Substitutions in a minibinder against a DUF6894 family protein

The starting design was a helical minibinder of 79 residues, with no dependable placement on its target, a DUF6894 family protein from Bradyrhizobium sp. CCGB12. All the structures and outcomes here were computed, and none was measured.

Target sequence: MARHERIRVPLDSREMAMPEPPAPLPVFPGMTFFHFDLYDGNEDHTDEDGNDLPDVPAARRLAIEALGQMIIDAGVKDQHGLKAVTVRDARGEVLRVSANIIVSTP

Starting binder: GRELLEELVERVEERAERDSNGLNKYFLEAIATRLSMRPDASAEEIRAFLRALLATGPPSRFLERAVAIVERELDELLQ

Predicted complex (target, then binder):
């Protein structure tokens, strides 16, 4: 257990009969591991560590909060254009929130 | 004051650079940017700002983590 990963199978020993879950599993129990990649209009900030959250609505709420802070920061820096937060799990992109800041002067 | 805040900003930016969590990096950089706009802030004013960040809006795990990191850097500078 302490050193382990593969155990698995029926058997008479080594193998068989059951479906091993090769499908991505949530972080156990009741949590899913999500990564939040941010694009601030100039740089990408890739999330290598990830975060345990209970579900997609929680991840969406956090992504929107992050986007809101990016918009505040853009105002402080006088930066415009696209800002985005991409949420990924073990299977790939789950959702993406974005805003595009456009300044029009007469 | 100026020396304290400049040192704090530098430490926070360095911490953000080596953080591997994208949300941590972003919130740390955002806090550093906001601190840089008040270069003469005292330690007390910095702590009040950090508390105001946490008091505004709904709870945010990443903002809380970023603020805790910044407060630890400030505490270390004041030793």
């Amino acid at each position: 257990m302490a050193r382990h990963e593969r155990i698995r199978v029926p058997l008479d020993s080594r193998e068989m009969a059951m479906p091993e879950p090769p499908a991505p599993l949530p972080v156990f129990p009741g949590m899913t591991f999500f990564h939040f990649d941010l694009y601030d209009g100039n740089e990408d900030h890739t999330d290598e560590d990830g975060n345990d959250l209970p579900d997609v609505p929680a991840a969406r709420r956090l992504a929107i909060e992050a986007l809101g802070q990016m918009i505040i920061d853009a105002g402080v820096k006088d930066q415009h254009g696209l800002k985005a937060v991409t949420v990924r799990d073990a299977r790939g992109e789950v959702l993406r929130v974005s805003a595009n800041i456009i300044v029009s002067t007469p | 004051g100026r020396e304290l805040l400049e040192e704090l900003v530098e430490r926070v930016e360095e911490r953000a650079e080596r953080d591997s969590n994208g949300l941590n990096k972003y919130f740390l950089e955002a806090i550093a940017t906001r601190l840089s706009m008040r270069p003469d802030a005292s330690a007390e004013e910095i702590r009040a700002f950090l508390r105001a960040l946490l008091a505004t809006g709904p709870p945010s795990r990443f903002l809380e983590r970023a603020v805790a990191i910044v407060e630890r850097e400030l505490d270390e500078l004041l030793q």

Each design made substitutions in the binder and was compared with its parent, the best design up to that point.

We began with R72E, in helix 4, whose predicted effect on binding was neutral. Reversing the charge left the binder without a settled position, so the starting design remained the parent.

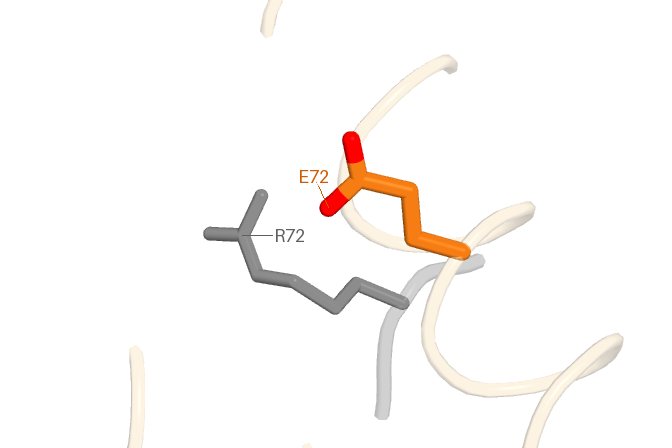
R72E, with no target residue near enough to draw; close-ups show the old side chain in gray, the new in orange and target residues in blue. The close-ups each come from a single predicted structure, whose polar contacts are dashed; only those that persist from model to model count as bonds in the text.

As far as predicted binding went, N21K, L23M, F62D and R65K together were detrimental. They altered a loop and helices 2 and 4, but with neither design reliably placed, no contact could explain the loss.

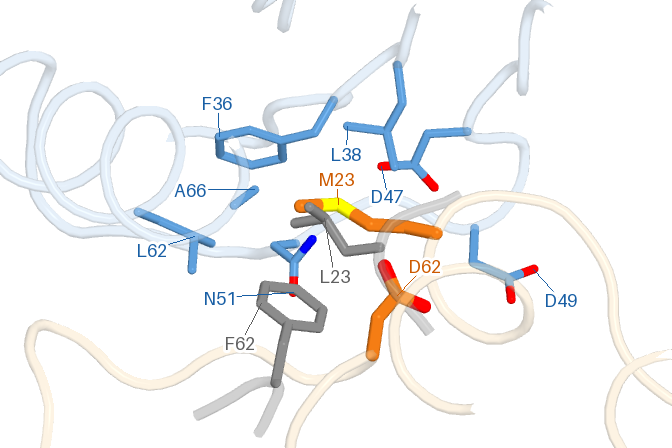
L23M and F62D, with target residues including Phe36, Leu38, Asn51 and Leu62.

The predicted affinity of the design with K25R, F27Y, R34Y and S60T came out behind the parent's. These substitutions, three in helix 2 and one in a loop, also left the placement uncertain, and none could be blamed individually.

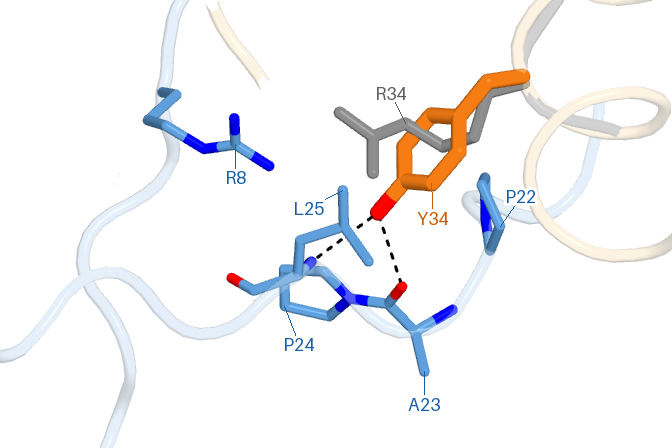
R34Y, with the old binder overlaid on the new pose, and target Arg8, Pro22, Ala23, Pro24 and Leu25.

Once R34N was made, the binder was expected to grip the target more loosely. A long, positive side chain in helix 2 became short and neutral, but there was no trustworthy interface to show why that mattered.

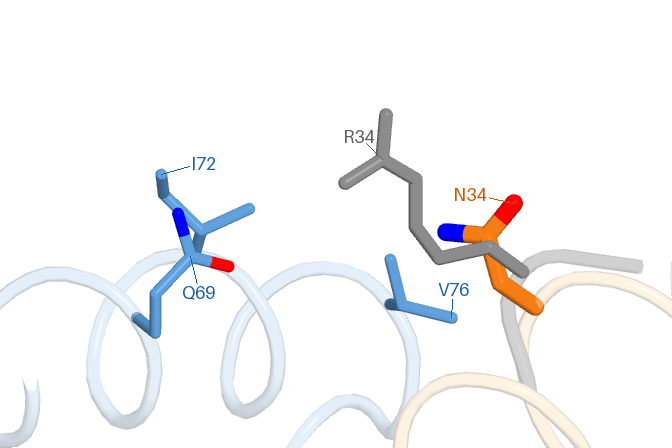
R34N, with target Gln69, Ile72 and Val76.

With Y26E applied, predicted binding was reduced. Trading an aromatic ring in helix 2 for a negative charge still left the binder unsettled.

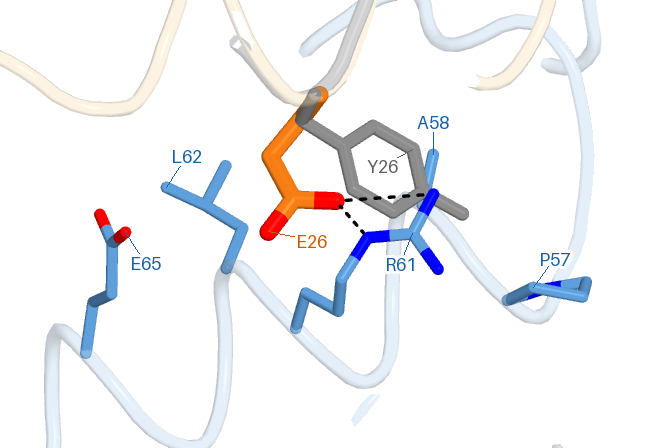
Y26E, with the old binder overlaid on the new pose, and target Pro57, Ala58, Arg61, Leu62 and Glu65.

The computed effect of E29M was neutral. The methionine, also in helix 2, found no lasting partner on the target, and we still had the original parent.

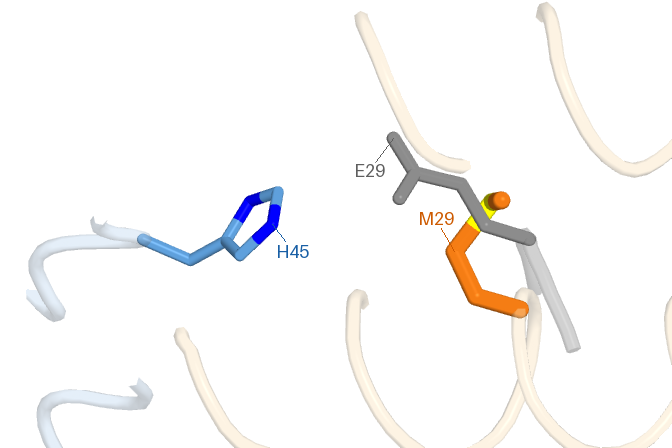
E29M, with target His45.

For predicted binding, Y26V was highly beneficial. Where the tyrosine design had no reliable position, Val26 now nestled against the target's strand residue Leu38 and its helical Ala66, Gln69 and Met70. This largely nonpolar spot apparently suited a compact hydrophobic side chain; tyrosine was probably too bulky, and glutamate would have been costly to bury.

We could now read the rest of the interface. The binder's Ser20 paired backbone to backbone with target Glu48 and Asp49, its Glu29 formed a salt bridge with target Lys77, and its Phe62 rested on target Asn51, Leu53 and Leu62. This design became the parent.

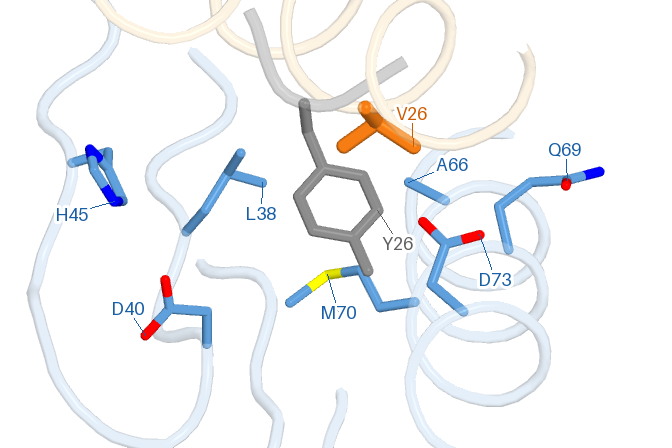
Y26V, with target residues including Leu38, Ala66, Gln69 and Met70.

The predicted affinity of the design with S20R, L23A, F27L and E29D fell far behind, and its placement became uncertain again. In the parent, Ser20 had held the target loop, Leu23 had lain against target Phe36 and Asn51, Phe27 against target Glu65, and Glu29 had reached target Lys77. Shortening three of those side chains may have removed too much support, though their effects could not be separated from the arginine's.

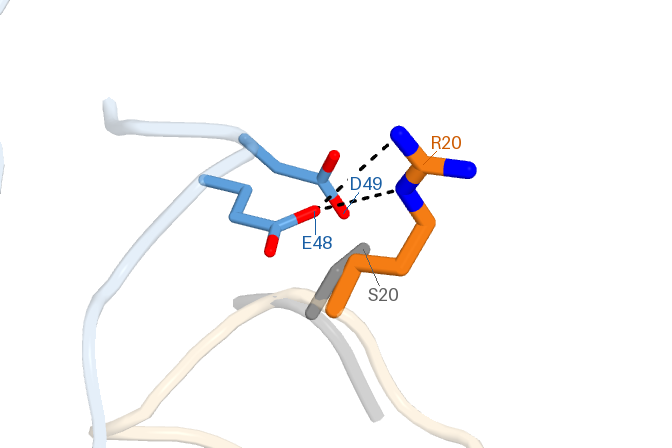
S20R, with target Glu48 and Asp49.

After G22V, the modelled grip was looser. Gly22, early in helix 2, had made a backbone hydrogen bond to target Asp47. Valine lost that bond and pressed against target Leu38, His45 and Asp47 instead. Some packing appeared elsewhere, but binder Ser20 lost its backbone pairing with target Asp49, suggesting that the added side chain interfered with a close approach to the loop.

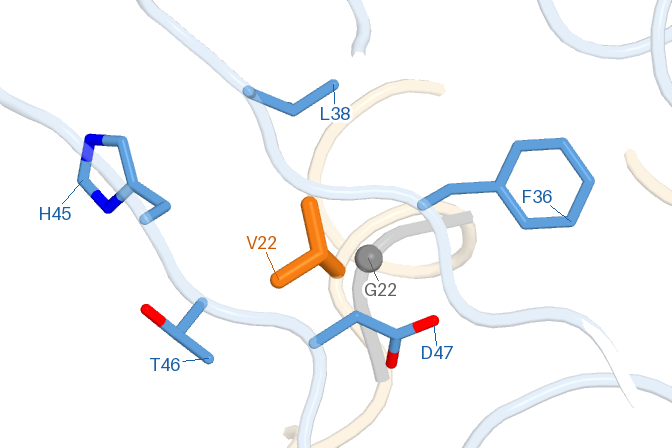
G22V, with target Phe36, Leu38, His45, Thr46 and Asp47.

With S20Y, M37L, R61H and R65L applied, predicted binding was greatly reduced. Tyr20 kept the backbone pairing but lost serine's additional hydrogen bond to target Asp49. In helix 4, Arg61 had made a salt bridge and hydrogen bond with target Asp52, and Arg65 a hydrogen bond with target Asn51; neither replacement held on to anything. Leu37 sat more fully on target Val76 than methionine had, but the lost polar contacts plausibly outweighed that.

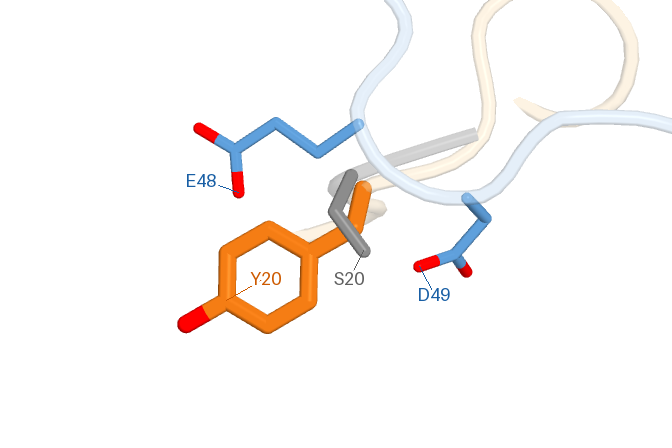
S20Y, with target Glu48 and Asp49.

The combined effect of V26L, E29N, I31V and F62N was predicted to be strongly unfavorable. Leu26 touched the same target residues as valine, and position 31 made no persistent contact before or after. Neutral Asn29, however, gave up the salt bridge to target Lys77, and Asn62 only grazed target Leu62 and Glu65, where phenylalanine had packed broadly. Either loss, or the larger leucine, could have contributed.

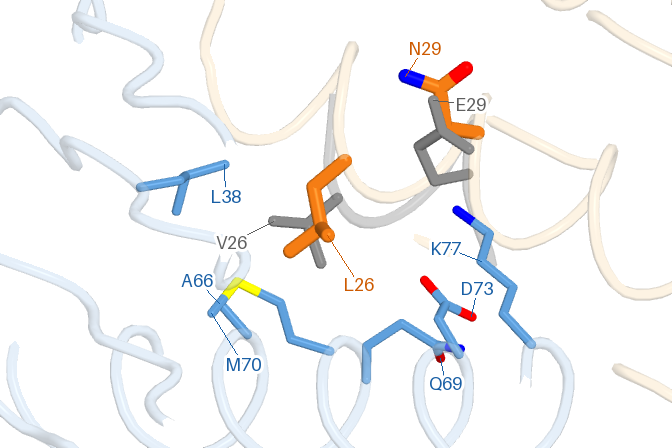
V26L and E29N, with target Leu38, Ala66, Gln69, Met70, Asp73 and Lys77.

As for predicted binding, G22Y, L23H, V26M and M37W together were very detrimental, and the binder no longer had a clear position. The parent's residues here had met target Asp47, Phe36, the patch around Leu38 and, lightly, Val76, respectively. So much added bulk along helix 2 may have kept it from seating.

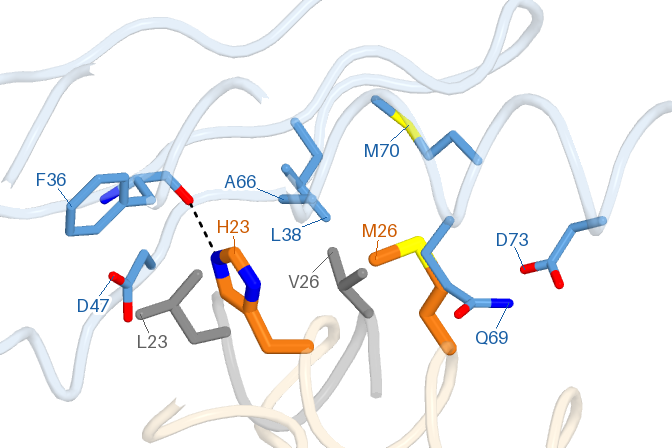
V26M and L23H, with target residues including Phe36, Leu38, Ala66 and Met70.

The computed affinity of the V26I design came out far behind the parent's. Isoleucine met the same target residues, Leu38, Ala66, Gln69 and Met70, so the contacts alone did not explain the drop. It is just one carbon larger than valine, which suggested a tight size limit, consistent with the tyrosine, leucine and methionine designs.

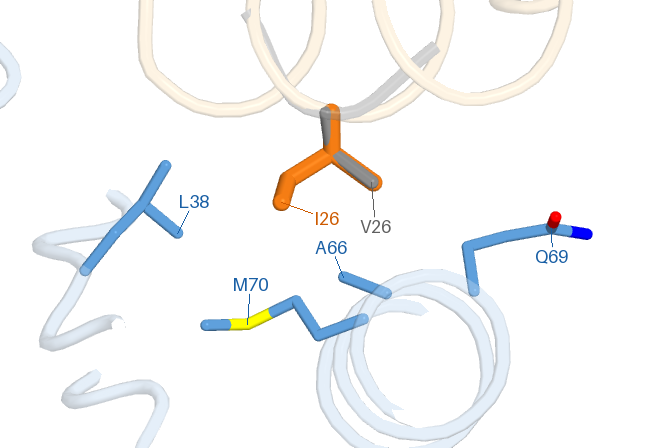
V26I, with target Leu38, Ala66, Gln69 and Met70.

Once A30R was made, the binder was predicted to hold on much more loosely. Ala30, in helix 2, had rested against target Gln69, and arginine kept that contact while adding a hydrogen bond to it. The contacts did not account for the loss; perhaps a long, charged side chain fitted poorly between the two helices.

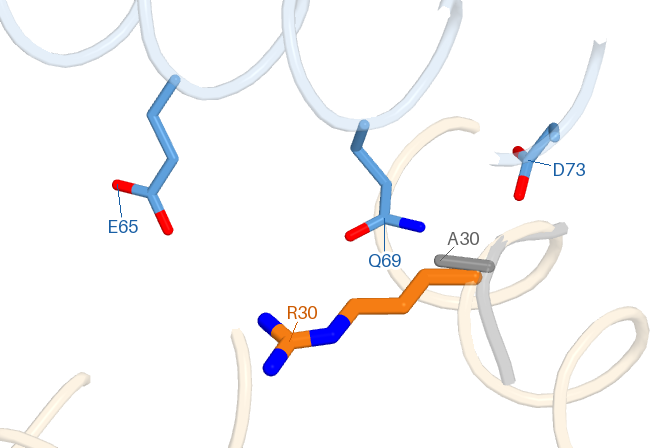
A30R, with target Glu65, Gln69 and Asp73.

With G22E applied, modelled binding was sharply reduced. Glutamate retained the backbone hydrogen bond to target Asp47 and added packing on target Leu38, His45, Thr46 and Asp47, while binder Val26 lost touch with target Gln69. As with valine, a side chain here seemed to crowd the interface, and this one also brought negative charge to an acidic loop.

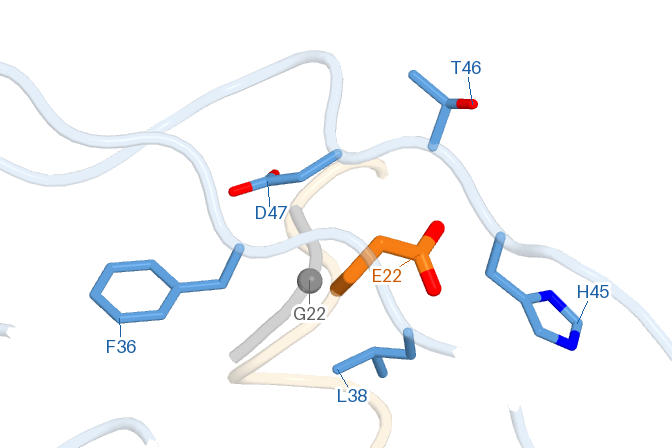
G22E, with target Phe36, Leu38, His45, Thr46 and Asp47.

The predicted effect of S20T, K25R, F27Y and E76R was favorable. Thr20 kept a small hydroxyl side chain and all of serine's contacts with target Glu48 and Asp49. Arg25 lay against target Leu38 and His45, as lysine had, while position 76, in helix 4, had no regular partner either way. Tyr27 preserved the ring's packing on target Glu65 and added a hydrogen bond to it, a plausible source of the gain, though no design isolated it. K25R and F27Y had also appeared in an unfavorable combination earlier, when Tyr26 was still present. This time, all four substitutions were kept.

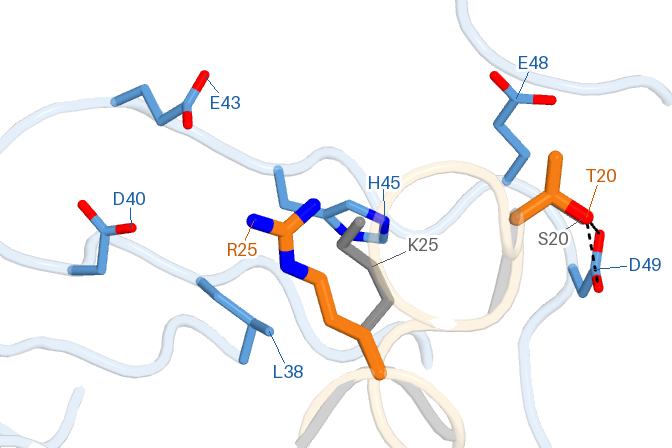
S20T and K25R, with target residues including Leu38, His45, Glu48 and Asp49.

That design, carrying S20T, K25R, Y26V, F27Y and E76R, was the best overall. It had a confidently modelled interface and was predicted to bind far better than the start.

Final binder: GRELLEELVERVEERAERDTNGLNRVYLEAIATRLSMRPDASAEEIRAFLRALLATGPPSRFLERAVAIVERELDRLLQ

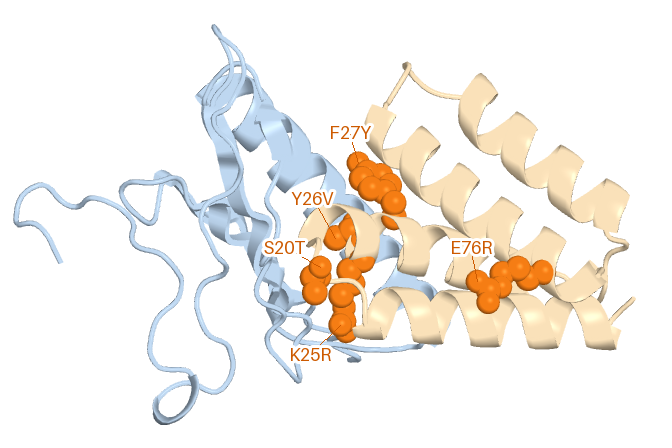
The final complex, with the target in pale blue, the binder in pale orange and side chains that differ from the start as orange spheres.

So what did this target want? The predictions favored a binder whose helix 2 could sit close, with valine at position 26 against target Leu38, Ala66 and Gln69, glycine at 22 beside target Asp47, and alanine at 30 against target Gln69. Those preferences had the firmest support, from single substitutions.

The evidence for the surrounding positions came from contacts and combined substitutions. There the predictions favored a small hydroxyl residue at 20 for the target's acidic loop, leucine at 23 against target Phe36, tyrosine at 27 for target Glu65, and glutamate at 29 for target Lys77. From helix 4, they favored phenylalanine at 62 on target Leu53 and Leu62, with arginines at 61 and 65 reaching target Asp52 and Asn51. They disfavored designs that stripped away these supports or added bulk at binder positions 22, 26 or 30, even when the larger side chain made new contacts.